Client: What chemical problem does this site on the toprim domain-containing protein from Helicobacter pylori pose for a 65-residue minibinder?

The target sequence is: MFNMYKNCVFIIESPNKIAKIKELTGSSFVFATGGHFVELVNIEVGKEFNPIFEIKKSTDKKKDRSTHINHMINQCKDKVVYIATDPDREGYGIGYKFYEKIKNLAKTIYRTEFHEITKSGVEKGLNNAVLFSQSNLNLYYSWLGRIVSDQFIGFTLTPYLRKNIKNFEVSAG

The starting binder is: MNKEEFIKMIEEAFKRFLKENKEEIEIMKKDPKLYQEFKKEYRKVKKEIKKIFEEIIKEMNEAQK

Predicted structure:
């Protein structure tokens, strides 16, 4: 990797892979989200379908997920960015949500898939990189469908059931 | 992902909800008015999630162009 990627930004999931990706790409700009960094908080269904995500709140007062993610976004400004989250449904979910944050800031955004974190695996991924908009977005929509199916019932039926059971118990007793 | 896979996700989510809340639903069945209202809400939510999935499929198809 003859410094071709030296000034490119790499976005990955797992912090434990940062050092190896720096080594194999020659880039100093490798950042990890630490997994999923947004949560679904609402769904609007009017003229347009609009799932509303917010950056996850830290449960640890000493950590600020929002500051970390915003730093990563700022590092992408006017840069060539490779979104190299895992090549599966969850990785596309993470990748797409980060892409949304940088799509109007970065110079160019690629999707690259590393199936192995080895010299040959990274070289293959970089050689096969595509514009993010031309990547396998079916995996993102699969992720979105799962999130909606898991969470929408929790927004609607579960609270409805709990409220009505409490009301019945009070009325009967 | 295709329409059939999304339908399966919806069916599995509702099956899981029914299983996890089985005791609460049996309590509601003891009051026919309350149970009728629950069934209406259940159908409403099912219709809403189906509409949401239709929008997801639409966006997925547009993104592939």
């Amino acid at each position: 990797m003859f410094n071709m990627y030296k000034n490119c930004v790499f976005i990955i999931e797992s912090p434990n892979k940062i050092a190896k990706i720096k080594e194999l790409t020659g880039s100093s700009f490798v950042f990890a989200t630490g997994g999923h960094f947004v949560e679904l908080v609402n769904i609007e269904v009017g003229k347009e379908f609009n799932p509303i995500f917010e950056i996850k709140k830290s449960t640890d007062k000493k950590k600020d997920r929002s500051t970390h993610i915003n730093h990563m976004i700022n590092q992408c400004k006017d840069k060539v960015v490779y979104i190299a989250t895992d090549p599966d449904r969850e990785g596309y979910g993470i990748g797409y949500k980060f892409y949304e944050k940088i799509k109007n800031l970065a110079k160019t955004i690629y999707r690259t898939e590393f199936h192995e974190i080895t010299k040959s695996g990274v070289e293959k991924g970089l050689n096969n990189a595509v514009l993010f908009s031309q990547s396998n977005l079916n995996l993102y929509y699969s992720w979105l469908g799962r999130i909606v199916s898991d969470q929408f019932i929790g927004f609607t039926l579960t609270p409805y059931l709990r409220k009505n059971i409490k009301n019945f118990e009070v009325s009967a007793g | 992902m295709n329409k059939e896979e999304f339908i399966k996700m919806i069916e599995e989510a509702f099956k899981r909800f029914l299983k996890e809340n089985k005791e609460e639903i049996e309590i509601m069945k003891k009051d026919p008015k309350l149970y009728q209202e629950f069934k209406k809400e259940y159908r409403k939510v099912k219709k809403e999630i189906k509409k949401i999935f239709e929008e997801i499929i639409k966006e997925m198809n547009e993104a592939q162009k």

Consultant: The surface is mostly helical and mixes aliphatic and aromatic side chains with polar and charged ones. The binder's two helices have to cover the oily parts without leaving buried polar groups short of partners. Every structure and binding effect we discuss is computed, not measured.

Client: What does the replacement E59D do?

Consultant: It is predicted to be harmless but no help, so the starting design remains the current lead. Binder Glu59, late in helix 2, rests against target Tyr141. Aspartate keeps the charge but is a carbon shorter and only grazes the ring, which suggests that this contact contributes little.

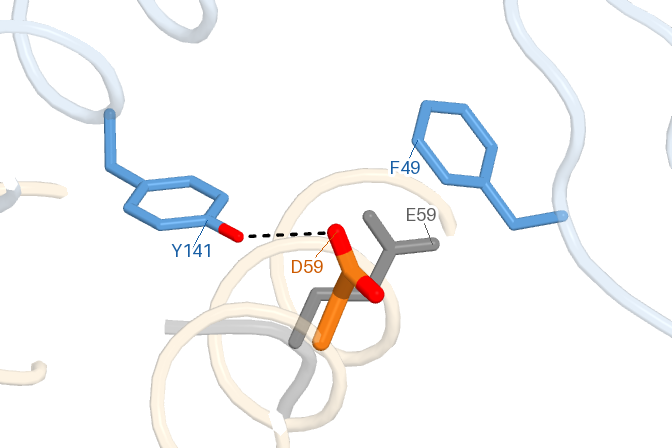
E59D is shown near target Phe49 and Tyr141, with the old side chain gray, the new one orange and target residues blue. Dashes in these pictures mark polar contacts in a single prediction; the discussion ignores those that don't recur across predictions.

Client: And Q64K, near the binder's C terminus?

Consultant: Predicted affinity is lower, and the mutant is dropped. Binder Gln64 brushes target Leu137 and Asn138, whereas lysine brushes only Asn138. Such faint contacts do not explain the loss.

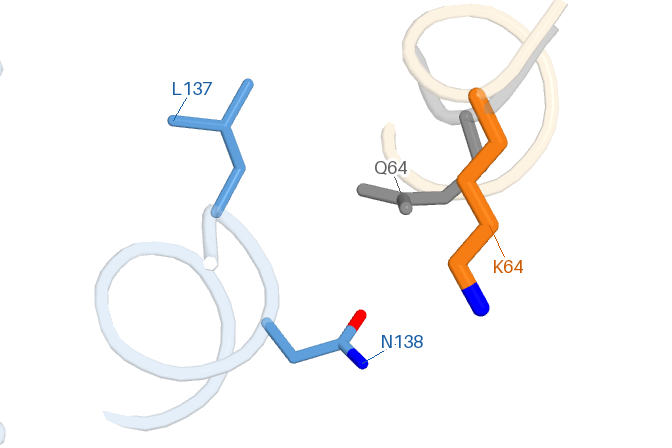
Q64K appears beside target Leu137 and Asn138.

Client: How about A13S with M28L, both in helix 1?

Consultant: The modelled interaction gets stronger, and this mutant becomes the current lead. Binder Ser13 keeps alanine's contact with target Ser149 and adds a hydrogen bond to it. Leu28 retains methionine's contacts with target Leu161 and Ile165 and also reaches Asn164. Nearby, binder Ile25 gains target Leu161, while binder Leu34 leaves Asn164. Pairing two serines could help, as could the repacking, but their effects cannot be separated here.

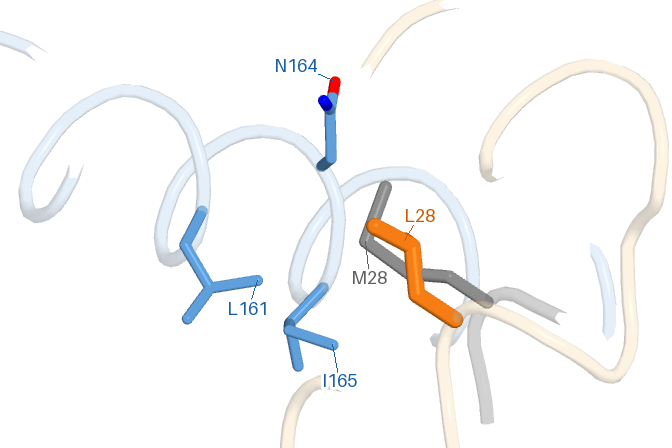
M28L is drawn with target Leu161, Asn164 and Ile165.

Client: What happens with M1T, F17V and L28G?

Consultant: Predicted affinity is far lower, and no reliable bound arrangement emerges. In the current lead, binder Met1 meets target Ser142, Phe17 covers target Ile153, Leu157 and Leu161, and Leu28 lies against target Leu161, Asn164 and Ile165. All three replacements remove nonpolar bulk, and glycine may also loosen helix 1. None is kept.

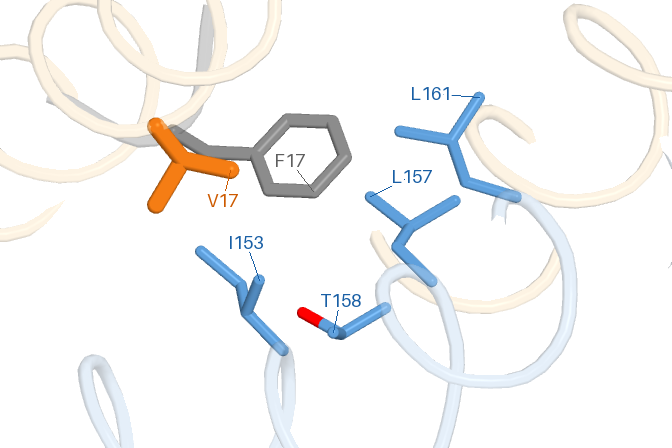
F17V is overlaid on the earlier design's pose, near target Ile153, Leu157, Thr158 and Leu161.

Client: What about F38I, I52D and I56M in helix 2?

Consultant: Together they are predicted to be very harmful, leaving the binder's placement uncertain. Binder Phe38 ordinarily meets target Tyr160 and Leu161. Binder Ile52 nestles among the target's Val45, Phe49 and Phe152, and Ile56 among the target's Phe49, Tyr141 and Leu144. Putting aspartate's charge in such oily surroundings is a likely cost, though the other replacements may contribute.

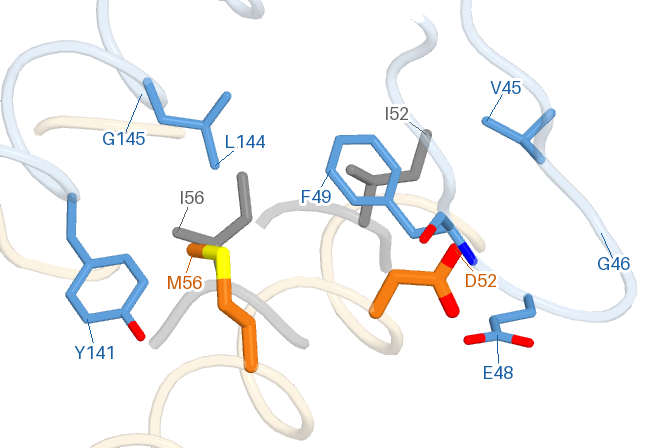
I52D and I56M are shown with target residues including Val45, Phe49, Tyr141 and Leu144.

Client: How does I49L fare, midway along helix 2?

Consultant: It is predicted to be helpful, and joins A13S and M28L in the current lead. Both isomers touch target Ser149 and Phe152, so the new contacts arise elsewhere: binder Phe17 reaches target Thr158, Phe38 reaches target Leu157, and Ile56 reaches target Val148. Leucine branches farther from the backbone and suits helices well, which may let both helices settle more closely.

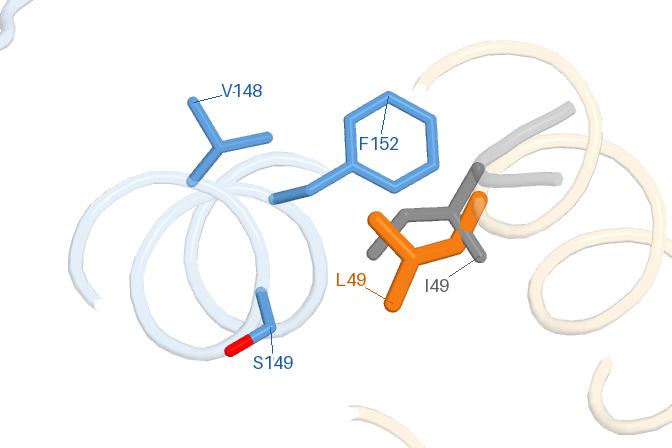
I49L is pictured with target Val148, Ser149 and Phe152.

Client: And the same replacement in helix 1, I25L?

Consultant: Predicted affinity is essentially unchanged, so binder Ile25 stays. Either side chain lies against target Leu161, and this contact seems indifferent to where the branch falls.

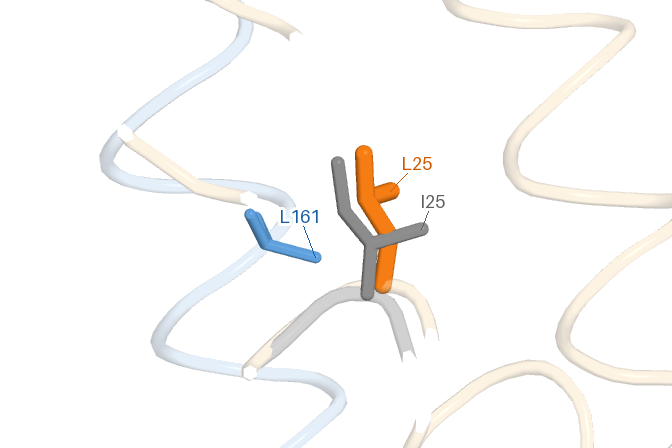
I25L appears next to target Leu161.

Client: What comes of F6Y, F17Y and N21H?

Consultant: Predicted affinity is higher, and the current lead takes on all three helix 1 replacements. Binder Tyr17 keeps phenylalanine's contacts with target Ile153, Leu157 and Leu161, adds Gly154, and hydrogen-bonds to both the side chain and backbone of target Thr158. His21 touches target Leu161 as asparagine does. Phe6 only skims target Tyr141 and Gly145, and Tyr6 has no persistent contact.

Elsewhere, binder Ser13 gains target Asp150, and binder Val45 and Leu49 gain target Ile153, while Met1 and Tyr42 lose their packing against target Ser142 and Leu157, respectively. Tyrosine's ability to cover a greasy patch and bond at its polar edge is an attractive explanation, but no mutant isolates it.

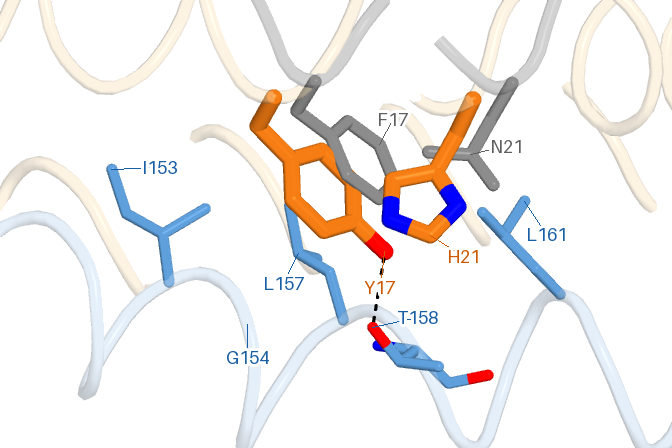
F17Y and N21H are drawn with target Ile153, Gly154, Leu157, Thr158 and Leu161.

Client: What is the effect of M1I with I56W?

Consultant: The modelled interaction gets much weaker. At the binder's N terminus, Met1 scarcely reaches target Tyr141, and isoleucine finds no lasting partner. Binder Trp56 keeps target Phe49 and Leu144 but trades Tyr141 for Gly145. Farther away, binder Phe14 and Val45 both lose target Leu157, so the bulky indole may be shifting how the binder sits.

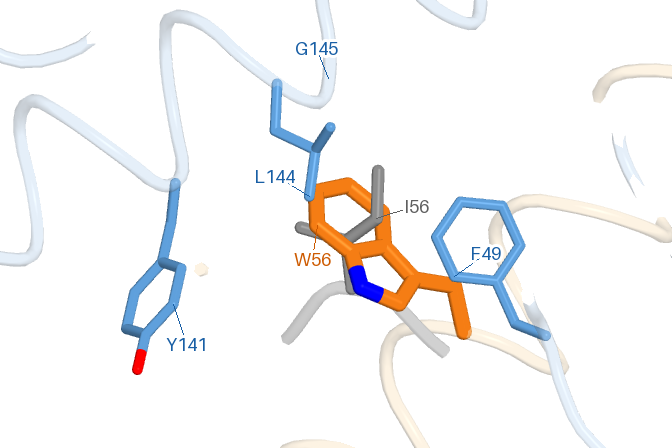
I56W is shown among target Phe49, Tyr141, Leu144 and Gly145.

Client: And I10V, F53R and Q64M?

Consultant: This mutant has far lower predicted affinity and no dependable docked structure. In the current lead, binder Ile10 lightly touches target Ser149 and Ile153, Phe53 lies over target Gly145 and Ser149, and Gln64 hydrogen-bonds to target Asn138. Small residues on a helix leave room for a flat ring, so a charged arginine there is a plausible culprit. Methionine also lacks glutamine's hydrogen-bonding amide.

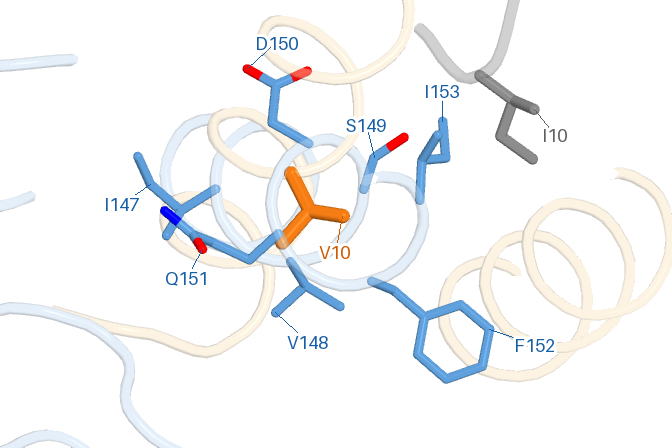
I10V is superimposed on the earlier design's pose, with target residues including Ser149 and Ile153.

Client: What does I56L do alone?

Consultant: It is predicted to be harmful, so isoleucine stays. Binder Leu56 still meets target Phe49 and Leu144 but loses Tyr141. Binder Phe14 also loses target Leu157, although Met1 regains target Ser142. Since the isomers match in size, shape appears to matter here.

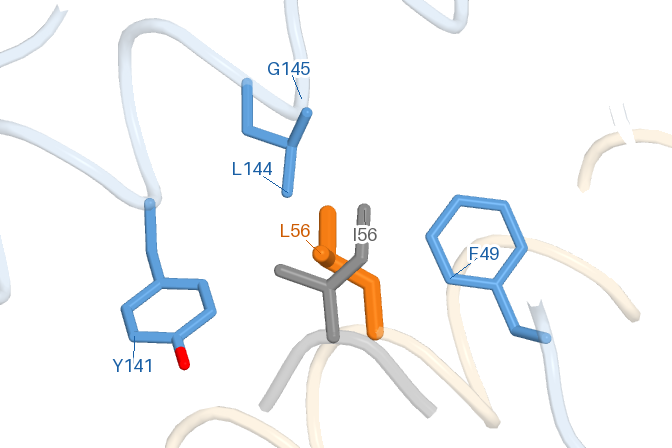
I56L is pictured beside target Phe49, Tyr141, Leu144 and Gly145.

Client: How do V45R, E48Q and L49M work out?

Consultant: Predicted affinity falls sharply. Binder Val45 touches target Phe152, Ile153 and Leu157, whereas arginine touches Thr156 and Leu157. Gln48 keeps glutamate's contact with target Phe152, and Met49 holds target Ser149 and Phe152 but loses Ile153. Pulling the middle of helix 2 off that isoleucine, with a new charge nearby, probably costs hydrophobic burial.

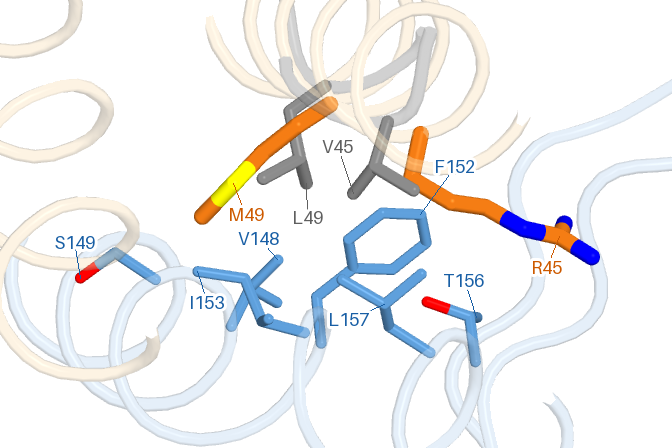
L49M and V45R appear with target Ser149, Phe152, Ile153, Thr156 and Leu157.

Client: What about M9Y with Y17T?

Consultant: The pair is predicted to be very harmful. Binder Met9 rests on target Ser142, while Tyr9 only grazes target Arg146 and Ser149. Thr17 keeps just target Ile153, giving up Gly154, Leu157, Leu161 and the bonds to Thr158. Binder His21 picks up a hydrogen bond to Thr158, apparently without making up the difference. Threonine has a hydroxyl, but seems to lack the ring's reach and surface.

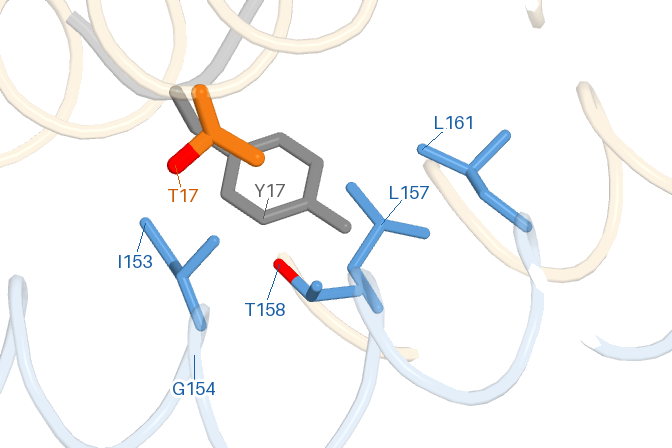
Y17T is shown with target Ile153, Gly154, Leu157, Thr158 and Leu161.

Client: And L49H?

Consultant: It makes the modelled interaction much weaker. Binder His49 still contacts target Ser149 and Phe152, but not Ile153. Binder Ser13 also loses its hydrogen bonds to the side chains of target Ser149 and Asp150, bonding to the Ser149 backbone instead. A polar ring seems to disturb both the oily packing and the neighbouring polar network.

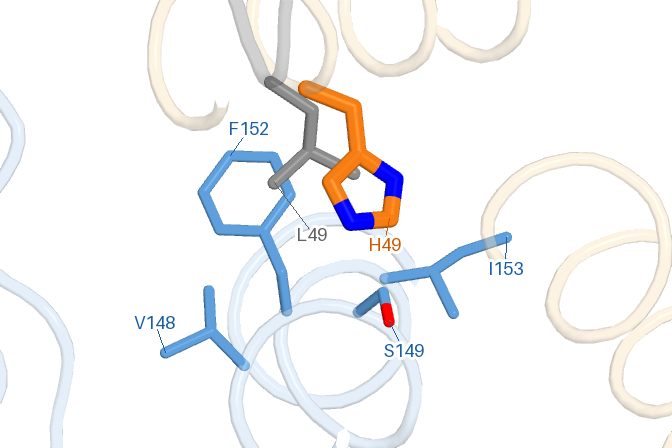
L49H is drawn beside target Val148, Ser149, Phe152 and Ile153.

Client: What follows from V45T, E48Q and M60E?

Consultant: Predicted affinity holds about level, and the current lead stands. Binder Thr45, shaped much like valine, keeps target Phe152 and Ile153, loses Leu157 and hydrogen-bonds to Thr156. Gln48 stays on target Phe152. Glu60 keeps methionine's contact with target Tyr141 but loses Asn138. With E48Q tolerated here, V45R or L49M looks more responsible for the earlier loss.

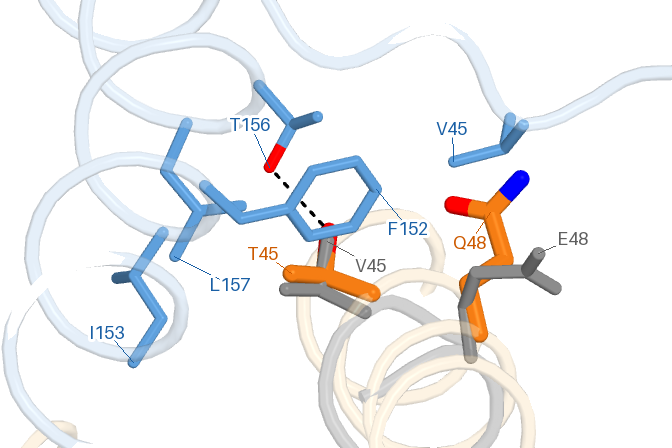
The binder's V45T and E48Q appear with the target's Val45, Phe152, Ile153, Thr156 and Leu157.

Client: How does the mutant with F14M, I56V and M60F fare?

Consultant: Its predicted affinity is much lower. Binder Met14 keeps target Ile153 but loses Leu157, and Val56 retains target Phe49 without Tyr141 or Leu144. Phe60 adds target Leu137 to Asn138 and Tyr141, and binder Met1 gains contacts nearby, while Gln64 loses its bond to target Asn138. Gains near the binder's termini apparently cannot offset thinner packing farther in.

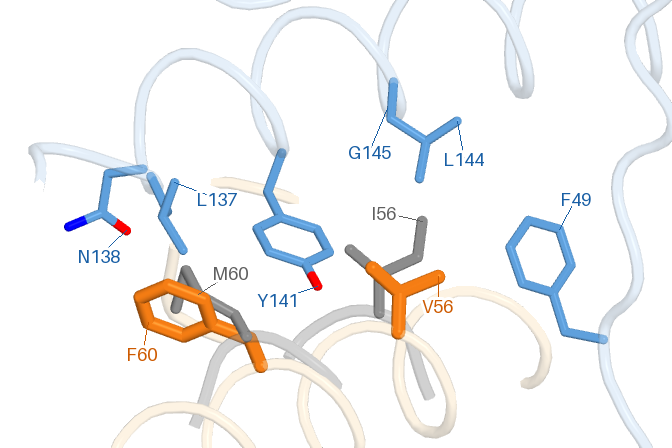
I56V and M60F are pictured with target Phe49, Leu137, Asn138, Tyr141 and Leu144.

Client: What do E59Q and M60Q do together?

Consultant: The modelled interaction stays about as strong, and neither is adopted. Both binder glutamines preserve the contacts with target Tyr141, and Gln60 hydrogen-bonds to target Asn138 where methionine simply leans on it. This end of helix 2 seems comfortable with polar side chains.

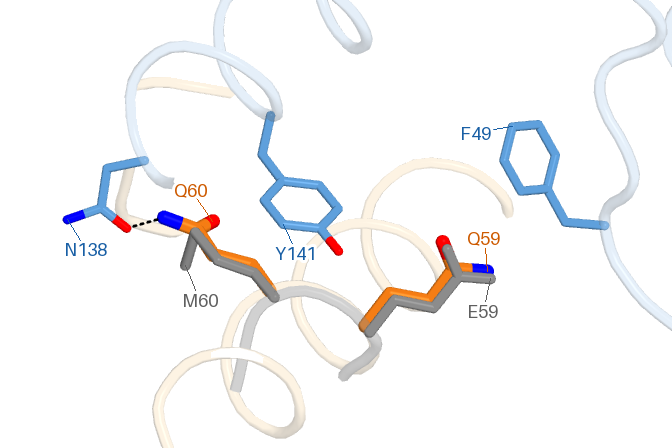
M60Q and E59Q are shown near target Phe49, Asn138 and Tyr141.

Client: And I56L combined with E59D?

Consultant: Predicted affinity is lower. Binder Leu56 again loses target Tyr141, and Phe14 again loses target Leu157, while Asp59 maintains contact with Tyr141. The resemblance to I56L alone points to leucine as the cause.

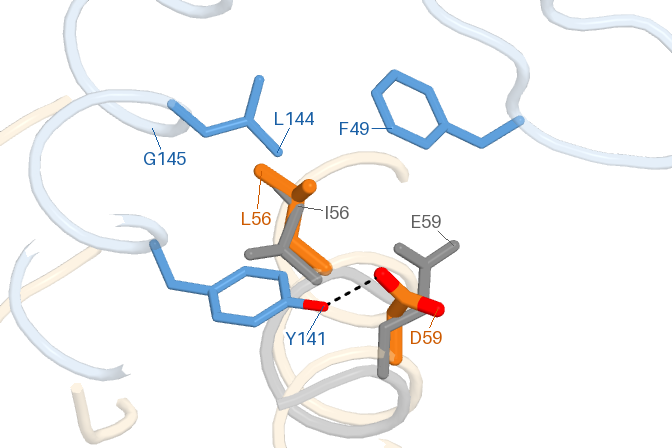
I56L and E59D are drawn with target Phe49, Tyr141, Leu144 and Gly145.

Client: What about L49S with M60S?

Consultant: The modelled interaction gets far weaker. Binder Ser49 gives up target Ser149 and Ile153 and hardly reaches Phe152, while binder Ser13 loses packing against target Ser149 and Asp150. Ser60 still meets target Tyr141 and now hydrogen-bonds to Asn138. Since other polar residues are tolerated at binder position 60, the gap left by leucine is the likelier problem.

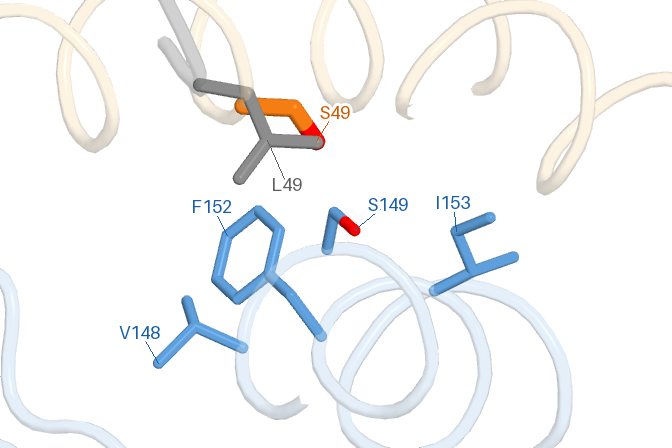
L49S appears alongside target Val148, Ser149, Phe152 and Ile153.

Client: Which design comes out best overall?

Consultant: The one carrying F6Y, A13S, F17Y, N21H, M28L and I49L. Its predicted affinity is far higher than the starting binder's, and its interface is modelled with confidence.

Its sequence is: MNKEEYIKMIEESFKRYLKEHKEEIEILKKDPKLYQEFKKEYRKVKKELKKIFEEIIKEMNEAQK

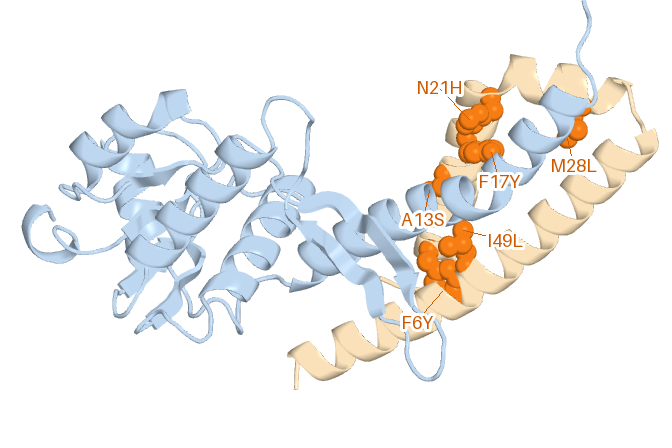
The whole final complex shows the target in pale blue, the binder in pale orange and side chains that differ from the start as orange spheres.

Client: So what does this target want from a binder?

Consultant: The predictions favor closely fitted nonpolar side chains, with polar groups where partners await. On binder helix 1, that means tyrosine at 17, spanning target Ile153, Leu157 and Leu161 and bonding to Thr158, with Phe14 alongside. Binder Ser13 bonds to target Ser149 and Asp150, and Arg16 forms a salt bridge with that aspartate. The support for Ser13 and Tyr17 comes from combined replacements.

On binder helix 2, they favor leucine at 49 against target Phe152 and Ile153, but isoleucine at 56 against target Phe49, Tyr141 and Leu144. Binder Phe38, Ile52 and Phe53 extend the oily face, and position 45 suits a compact valine or threonine. Binder positions 25, 48, 59 and 60 allow some variety.

The models disfavor mutants that put charge at binder positions 45, 52 or 53, make 49 polar, remove the ring at 17, or alter the size or branching of Ile56.